The starting design is a 63-residue helical minibinder that rests its first and third helices against the strands of a DUF2541 family protein from a Lentisphaerota bacterium.

Target sequence: MKKWAWALLIVLLGAAVAMGGKKKDRWEALTELSAGKDAKEVAVNRSIRMVQIECLDGSVIINTLVVREGGAKDALTVGRRFNAGDKQDLDLGRVRNVTGLRISDGGRGRYRVSTK

Starting binder: SSSLSSEERRDIKIMLEQFEKHVKEMVPPEKAKEYIKRAKKAGAKNAKELRKVMKEFEKEVLS

Structure prediction before any mutation:
Amino acid sequence: MKKWAWALLIVLLGAAVAMGGKKKDRWEALTELSAGKDAKEVAVNRSIRMVQIECLDGSVIINTLVVREGGAKDALTVGRRFNAGDKQDLDLGRVRNVTGLRISDGGRGRYRVSTK
Amino acid sequence: SSSLSSEERRDIKIMLEQFEKHVKEMVPPEKAKEYIKRAKKAGAKNAKELRKVMKEFEKEVLS
Repeated sequence: MKKWAWALLIVLLGAAVAMGGKKKDRWEALTELSAGKDAKEVAVNRSIRMVQIECLDGSVIINTLVVREGGAKDALTVGRRFNAGDKQDLDLGRVRNVTGLRISDGGRGRYRVSTK
Repeated sequence: SSSLSSEERRDIKIMLEQFEKHVKEMVPPEKAKEYIKRAKKAGAKNAKELRKVMKEFEKEVLS
């Protein structure tokens, strides 16, 4: 009887952990940046499929994200304002061996760049 | 277009400023003038039209 109750508790704890703990799907924070000066160059050097922009403070405008794969490059047009708390996921279309990102930004705010 | 809010017009202004810097870094002055003119014309309409010009630039120059 008591062992049964502990077994049920462990299962409930395990279920709660499983619902909150998908490590492969988690965003990995890369850097935090202040918008409004020159375009930013961010080192990546890993395989990713997704980039997330999250505005942390103030307001930022993100125009363009250039994705560098060694010597090759591609661009994603964002072209919008992010207020504090706003997020956008940017799909690269496939898993890419990204060496770096160039971010065209403006406004008066801070934002986080994350990958997965 | 003529119904744009003050905030949208401010956002478009910032988008244009950043796009002008970006374009000037990527292409020679004569091409830069062309894209900047197209972007200003599009931005006068709304942010959506400006994004179209930015996408066209990236496709024509980076791909």

On the binder's first helix, Glu7 and Asp11 form salt bridges with the target's Arg81, and Glu25 with its Arg102. Between them, Ile14, Met15 and Gln18 cover the target's Ile61, Asn63, Asp105 and Gly106. On the third helix, Arg51, Met54, Lys55, Glu58 and Leu62 follow a target strand from Gly79 to Lys73.

All structures and binding outcomes here come from computation, not measurement. Every mutation is in the binder, and each mutant is built from, and compared with, the best design so far.

## Glu7 and Glu58

What happens with isoleucine in place of Glu7 and arginine in place of Glu58? The mutant is predicted to bind far worse, and no reliable complex emerges. Isoleucine cannot keep the salt bridge to the target's Arg81, and arginine reverses the charge beside its Ala75. Either could be responsible.

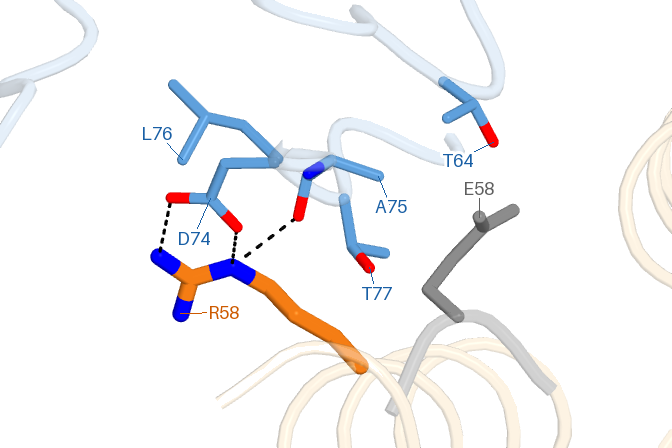
Arginine in place of Glu58 near the target's Thr64, Ala75 and Thr77, with the old side chain gray, the new one orange and target residues blue. The close-ups each come from a single predicted structure, whose polar contacts are dashed; the text goes by what most predictions agree on, which may be fewer bonds.

## Arg51

How does valine do in place of Arg51? It is expected to enhance affinity, and this mutant becomes the best design so far. Arginine's hydrogen bond to the backbone of the target's Gly79 goes, but valine still sits against that residue. Glycine has no side chain, so a compact nonpolar neighbor may cover it well. Elsewhere, the binder's Met15 shifts from the target's Gly79 to Ile61, and its Lys21 gains a salt bridge with the target's Asp38.

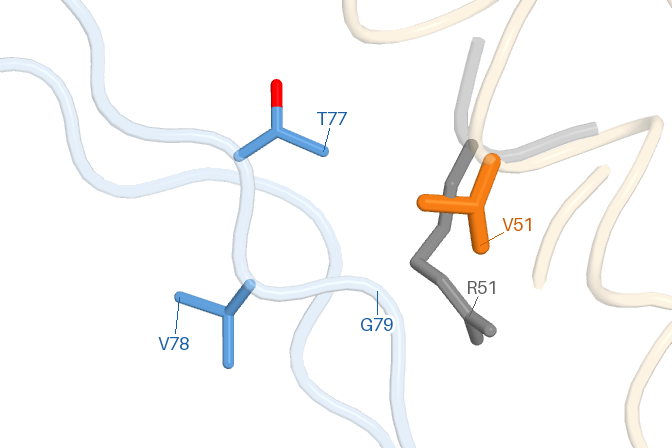
Valine in place of Arg51, with the target's Thr77, Val78 and Gly79.

## Glu7 and Val51

What about lysine in place of Glu7, with alanine in place of Val51? The pair is predicted to be severely damaging, leaving the binder's position uncertain. Lysine would bring a like charge toward the target's Arg81, while alanine offers less surface to its Gly79.

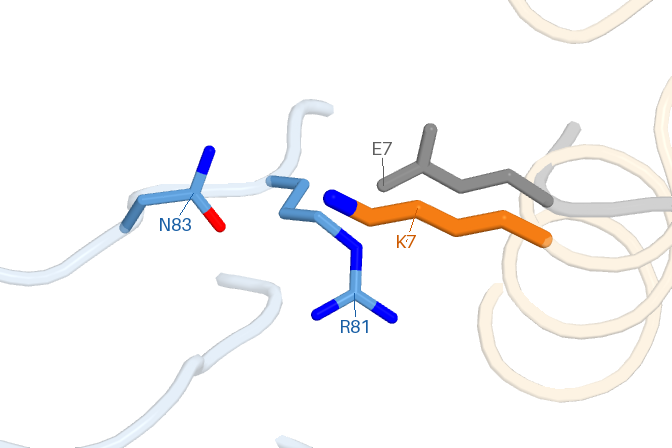
Lysine in place of Glu7, near the target's Arg81 and Asn83.

## Gln18 and Met54

How does the binder fare with arginine in place of Gln18 and alanine in place of Met54? It is expected to be a much weaker binder, with no dependable docking. Gln18 had hydrogen-bonded to the backbone of the target's Ile61 and Asp105, and Met54 had covered its Asn63 and Thr77. Arginine may crowd the first site, or alanine may leave the second underfilled.

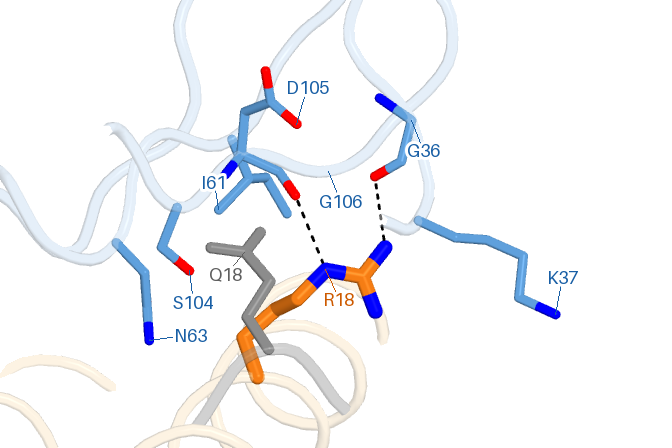
Arginine in place of Gln18, among the target's Ile61, Asn63 and Asp105.

## Met15 and Gln18

What follows from glutamine in place of Met15 and asparagine in place of Gln18? Together they are predicted to impair binding greatly. Gln15 stays with the target's Asn63 but loses methionine's contacts with Ile61 and Arg80. The shorter Asn18 keeps the hydrogen bond to the target's Asp105 backbone and drops the one to Ile61. Both mutations thus withdraw from the same hydrophobic target residue, which may explain the loss.

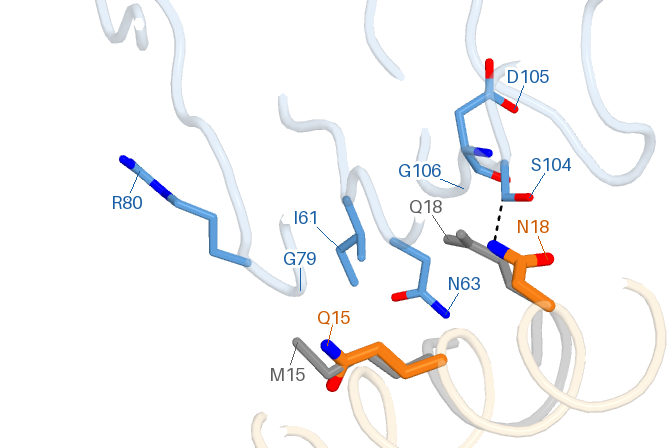
Asparagine in place of Gln18 and glutamine in place of Met15, around the target's Ile61, Asn63 and Asp105.

## Met15 and Glu58

Suppose arginine goes in place of Met15 and phenylalanine in place of Glu58: what then? Predicted affinity falls sharply, and the model cannot place the binder with confidence. Arginine would put positive charge near the target's Ile61 and Arg80, and phenylalanine a bulky ring by its Ala75. Their effects cannot be separated.

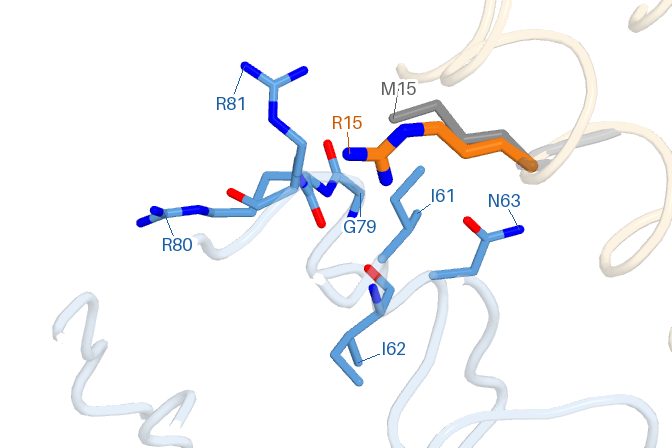
Arginine in place of Met15, overlaid on the earlier design's pose near the target's Ile61, Asn63 and Arg80.

## Gln18 and Lys55

What does tyrosine do in place of both Gln18 and Lys55? This mutant is predicted to bind much worse and has no trustworthy binding mode. A rigid ring may fit poorly where Gln18 met the target's Asn63 and Asp105, or where Lys55 leaned on its Thr77.

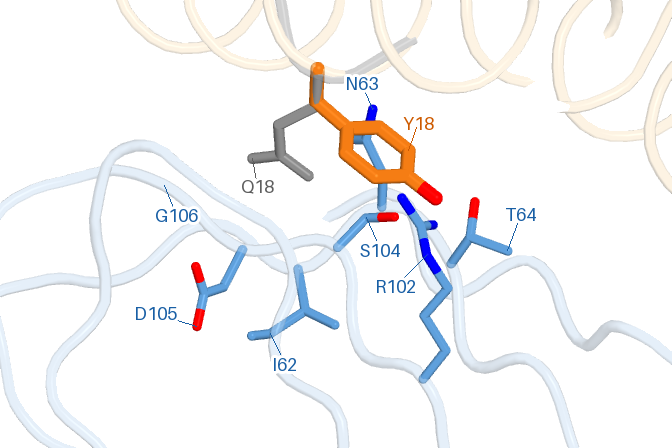
Tyrosine in place of Gln18, overlaid on the earlier design's pose beside the target's Asn63, Ser104 and Asp105.

## Glu7 and Lys21

How do serine in place of Glu7 and glycine in place of Lys21 work out? They are expected to reduce affinity greatly. Serine trades the salt bridge with the target's Arg81 for a hydrogen bond. Glycine gives up both the salt bridge to the target's Asp38 and a hydrogen bond to its Lys37 backbone, and may also loosen the helix.

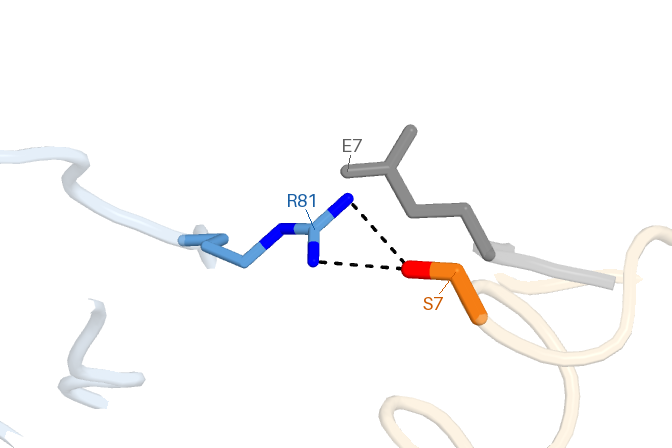
Serine in place of Glu7, beside the target's Arg81.

## Glu7 and Ile14

What is the effect of aspartate in place of Glu7 and threonine in place of Ile14? The prediction is a far weaker binder. Aspartate keeps the charge but, being shorter, hardly reaches the target's Arg81. Threonine still meets the target's Ile61 and Gly106, though with less nonpolar surface. The binder's Lys21 also loses its salt bridge.

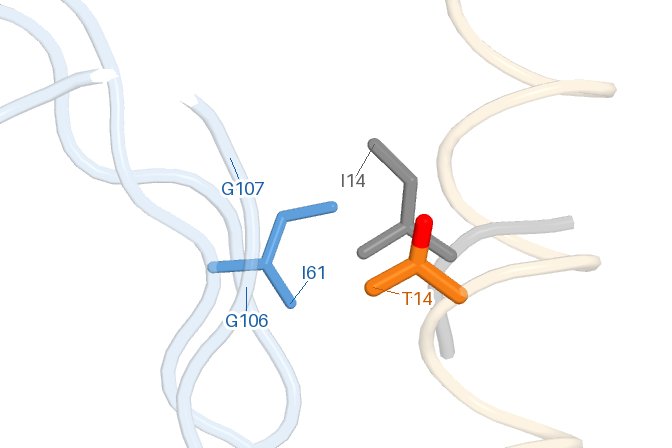
Threonine in place of Ile14, with the target's Ile61, Gly106 and Gly107.

## Met26 and Ser63

What comes of aspartate in place of both Met26 and Ser63? The combination is predicted to be highly damaging. Asp26 exchanges methionine's packing against the target's Lys73 for salt bridges with Lys73 and Arg102. However, the binder's terminal Asp63 lands near the target's Asp74, where serine had no lasting contact. Repulsion there, or the lost packing, may outweigh the new ion pairs.

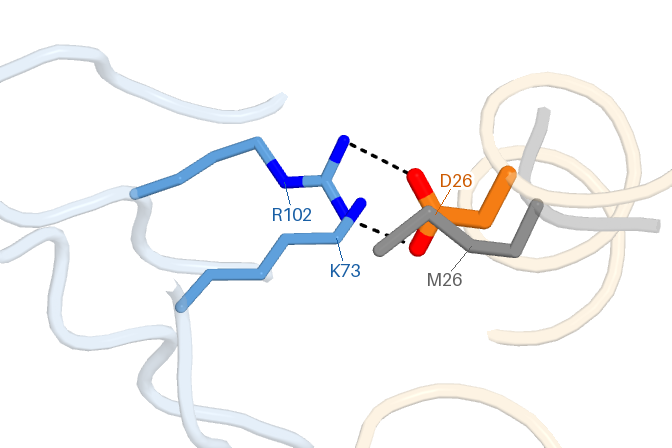
Aspartate in place of Met26, near the target's Lys73 and Arg102.

## Met15 and Gly43

How does glutamine in place of Met15 fare alongside alanine in place of Gly43? The mutant is predicted to bind worse. Gln15 keeps contact with the target's Ile61 and adds hydrogen bonds to its Asn63 and Gly79, but loses Arg80. The binder's Lys21 salt bridge goes too. Position 43, on the second helix, stays clear of the target, though it could affect the fold. The added hydrogen bonds may not repay the cost of burying a polar group.

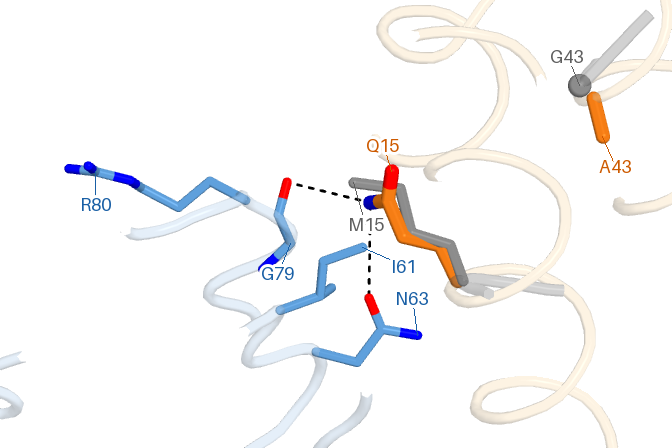
The mutant with glutamine in place of Met15 and alanine in place of Gly43, shown with the target's Ile61, Asn63, Gly79 and Arg80.

## Glu7 and Met15

What if lysine stands in place of Glu7 and glutamate in place of Met15? Binding is predicted to suffer badly, and no convincing complex forms. Lysine could repel the target's Arg81, while glutamate would put a charge where methionine covered the target's nonpolar Ile61.

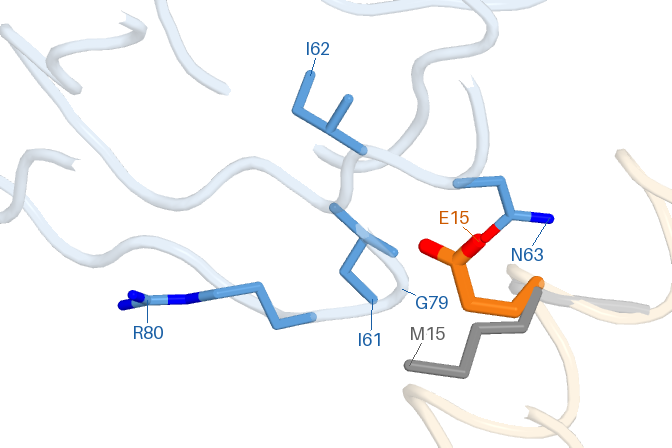
Glutamate in place of Met15, overlaid on the earlier design's pose near the target's Ile61, Asn63 and Arg80.

## Lys21

What does glutamate in place of Lys21 do alone? It is expected to cut affinity sharply. The salt bridge to the target's Asp38 and the hydrogen bond to its Lys37 backbone both vanish, and glutamate only grazes Lys37. In this design, the lysine appears to be an important tether to that loop.

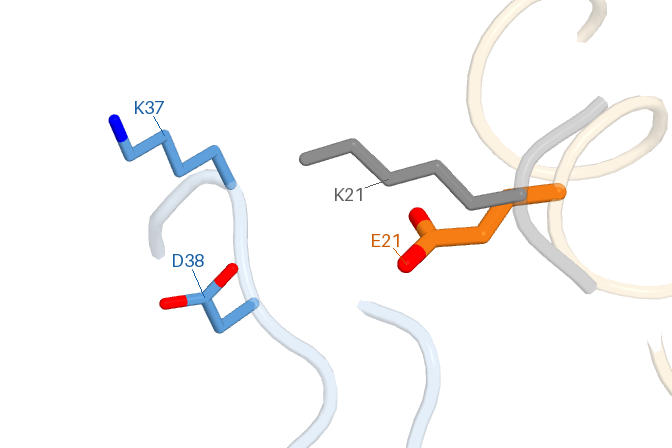
Glutamate in place of Lys21, with the target's Lys37 and Asp38.

## Glu7 and Lys55

How about tyrosine in place of Glu7 and valine in place of Lys55? A much weaker binder is expected. Valine preserves the contact with the target's Thr77, but tyrosine only brushes its Arg81. The missing salt bridge is the more visible loss, although neither mutation is tested alone.

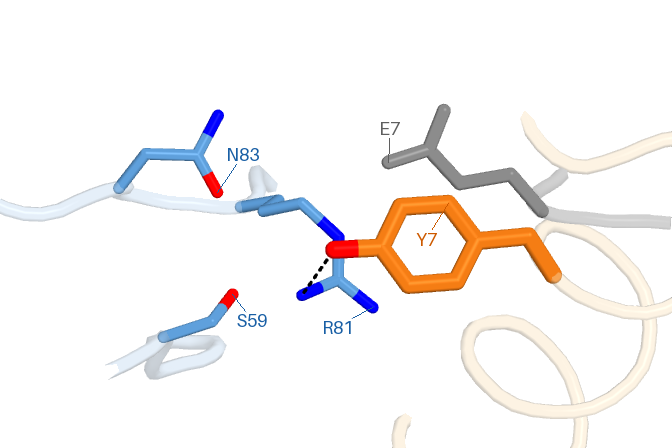
Tyrosine in place of Glu7, near the target's Ser59, Arg81 and Asn83.

## Val51

What happens with just alanine in place of Val51? It is predicted to impair binding severely. Alanine scarcely reaches the target's Thr77 and Gly79, and the binder's Met15 slips from the target's Ile61 back to Gly79. Since valine outperforms both arginine and alanine, the site seems to favor a compact side chain that is still large enough to make contact. This mutation could also account for the earlier loss when it was paired with Lys7.

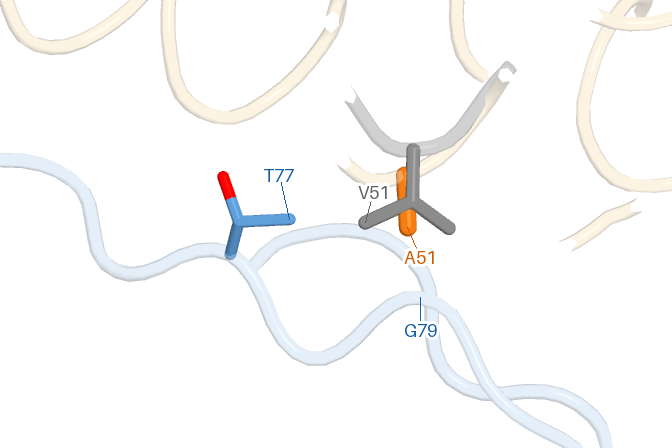
Alanine in place of Val51, beside the target's Thr77 and Gly79.

## Glu58 and Leu62

What do asparagine in place of Glu58 and isoleucine in place of Leu62 bring? The pair is predicted to be advantageous, and both are carried forward. Asn58 keeps the contact with the target's Ala75 and hydrogen-bonds to its Thr64 and Thr77, whose hydroxyls suit a neutral amide. Ile62 settles against the target's Lys73 and Ala75, which leucine only skimmed. The binder's Ser63 now also hydrogen-bonds to the target's Asp74 and Ala75 backbone. Either mutation, or both, may supply the gain.

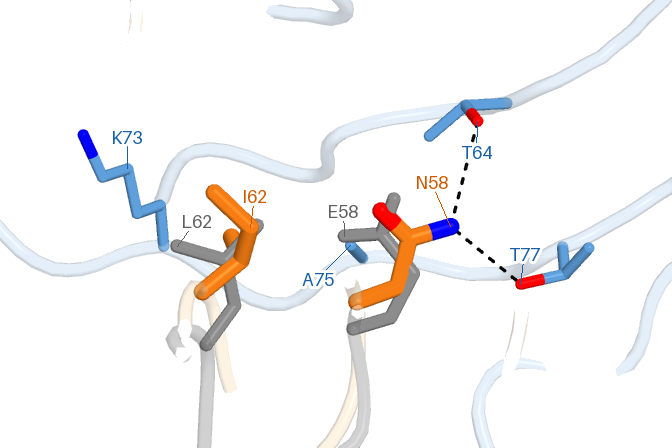
Asparagine in place of Glu58 and isoleucine in place of Leu62, along the target's Thr64, Lys73, Ala75 and Thr77.

## Gln18 and His22

What results from isoleucine in place of Gln18 and aspartate in place of His22? This mutant is expected to be a stronger binder and becomes the best design so far. Ile18 gives up a hydrogen bond to the target's Asp105 backbone but nestles among Ile61, Asn63, Ser104, Asp105 and Gly106. Asp22 leaves the target's Thr64, turns histidine's hydrogen bond with Arg102 into a salt bridge, and hydrogen-bonds to Ser104. Broader packing and better charge pairing plausibly offset the binder's Met15 no longer pressing against the target's Ile61 and Asn63.

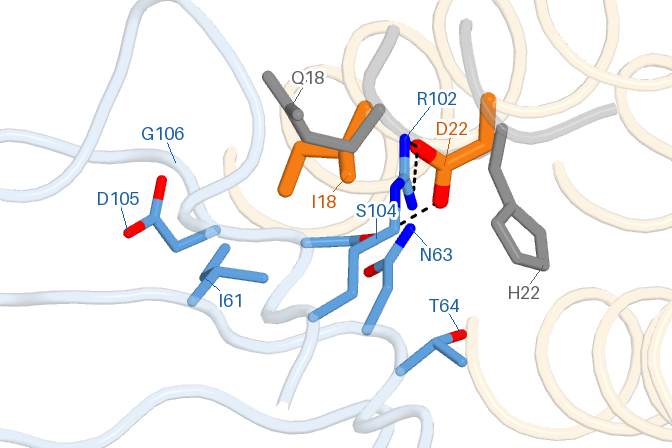
Isoleucine in place of Gln18 and aspartate in place of His22, with the target's Ile61, Asn63, Arg102 and Ser104.

## Phe19 and Lys21

How does the design respond to tyrosine in place of Phe19 and glutamate in place of Lys21? The pair is predicted to be tolerated, with binding about unchanged, and is not kept. Either ring at position 19 only grazes the target's Asn63, while Glu21 loses the hydrogen bond to its Lys37 backbone. Lys21 already lacks its salt bridge to the target's Asp38 in this design, which may be why the charge reversal seems less costly than before.

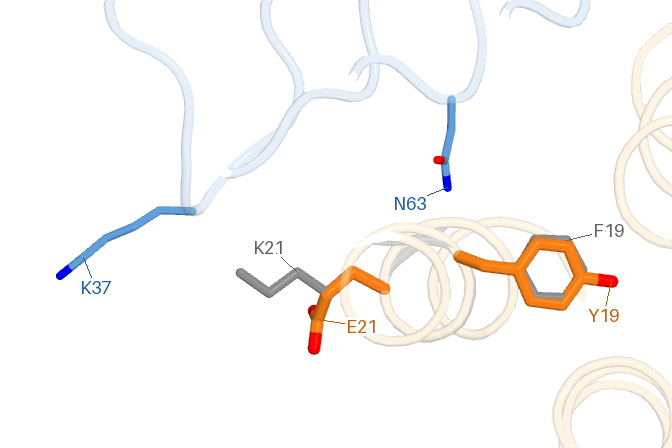
Glutamate in place of Lys21 and tyrosine in place of Phe19, near the target's Lys37 and Asn63.

## Met54 and Ser63

What about tryptophan in place of Met54 and threonine in place of Ser63? The mutant is predicted to bind far worse. Tryptophan keeps the contacts with the target's Asn63 and Thr77 and extends to Gly79, but the backbone of the binder's Met15 loses its hydrogen bond to Asn63. Threonine drops serine's hydrogen bond to the target's Asp74. The large ring may disturb the fit, though threonine could share the blame.

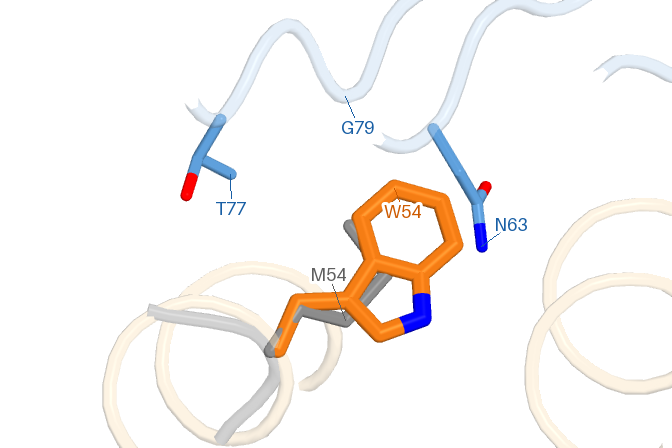
Tryptophan in place of Met54, against the target's Asn63, Thr77 and Gly79.

## What this target wants

The best design overall has isoleucine in place of Gln18, aspartate in place of His22, valine in place of Arg51, asparagine in place of Glu58 and isoleucine in place of Leu62. It is predicted to bind far better than the start, with a confidently modelled interface.

Final binder: SSSLSSEERRDIKIMLEIFEKDVKEMVPPEKAKEYIKRAKKAGAKNAKELVKVMKEFNKEVIS

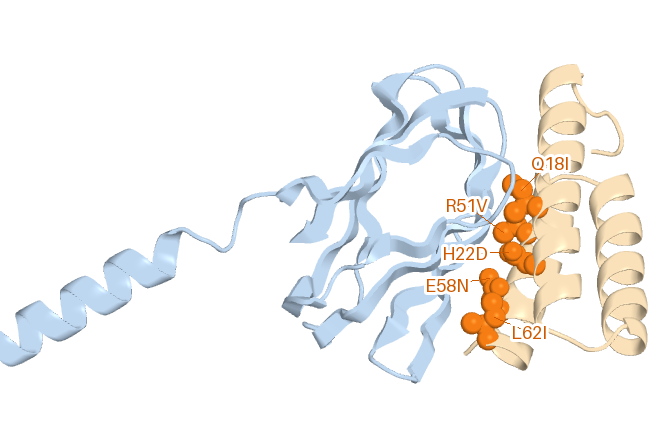
The final complex, with the target pale blue, the binder pale orange and side chains that differ from the start as orange spheres.

The predictions favor a nonpolar center: binder Ile14 and Ile18 over the target's Ile61 and Gly106, Met15 by its Arg80, and Met54 across its Asn63 and Thr77. Along the third helix, they favor valine at 51 against the target's Gly79, asparagine at 58 bonding to its threonines, isoleucine at 62 by its Ala75, and serine at 63 next to its Asp74.

Acidic binder residues flank that center, with Asp11 facing the target's Arg81, and Asp22 and Glu25 facing its Arg102. Glu7 is prudent to keep: every mutant replacing it is predicted to bind far worse, although each carries a second mutation and Glu7 is not among the final design's steady contacts. Lys21 seems to matter most when it reaches the target's Asp38.

The clearest thing to avoid is shrinking position 51 to alanine. With less certainty, because the mutations came in pairs, the predictions also disfavor polar or charged side chains at binder position 15, arginine or tyrosine at 18, very small or very bulky residues at 54, and an acidic side chain facing the target's Asp74.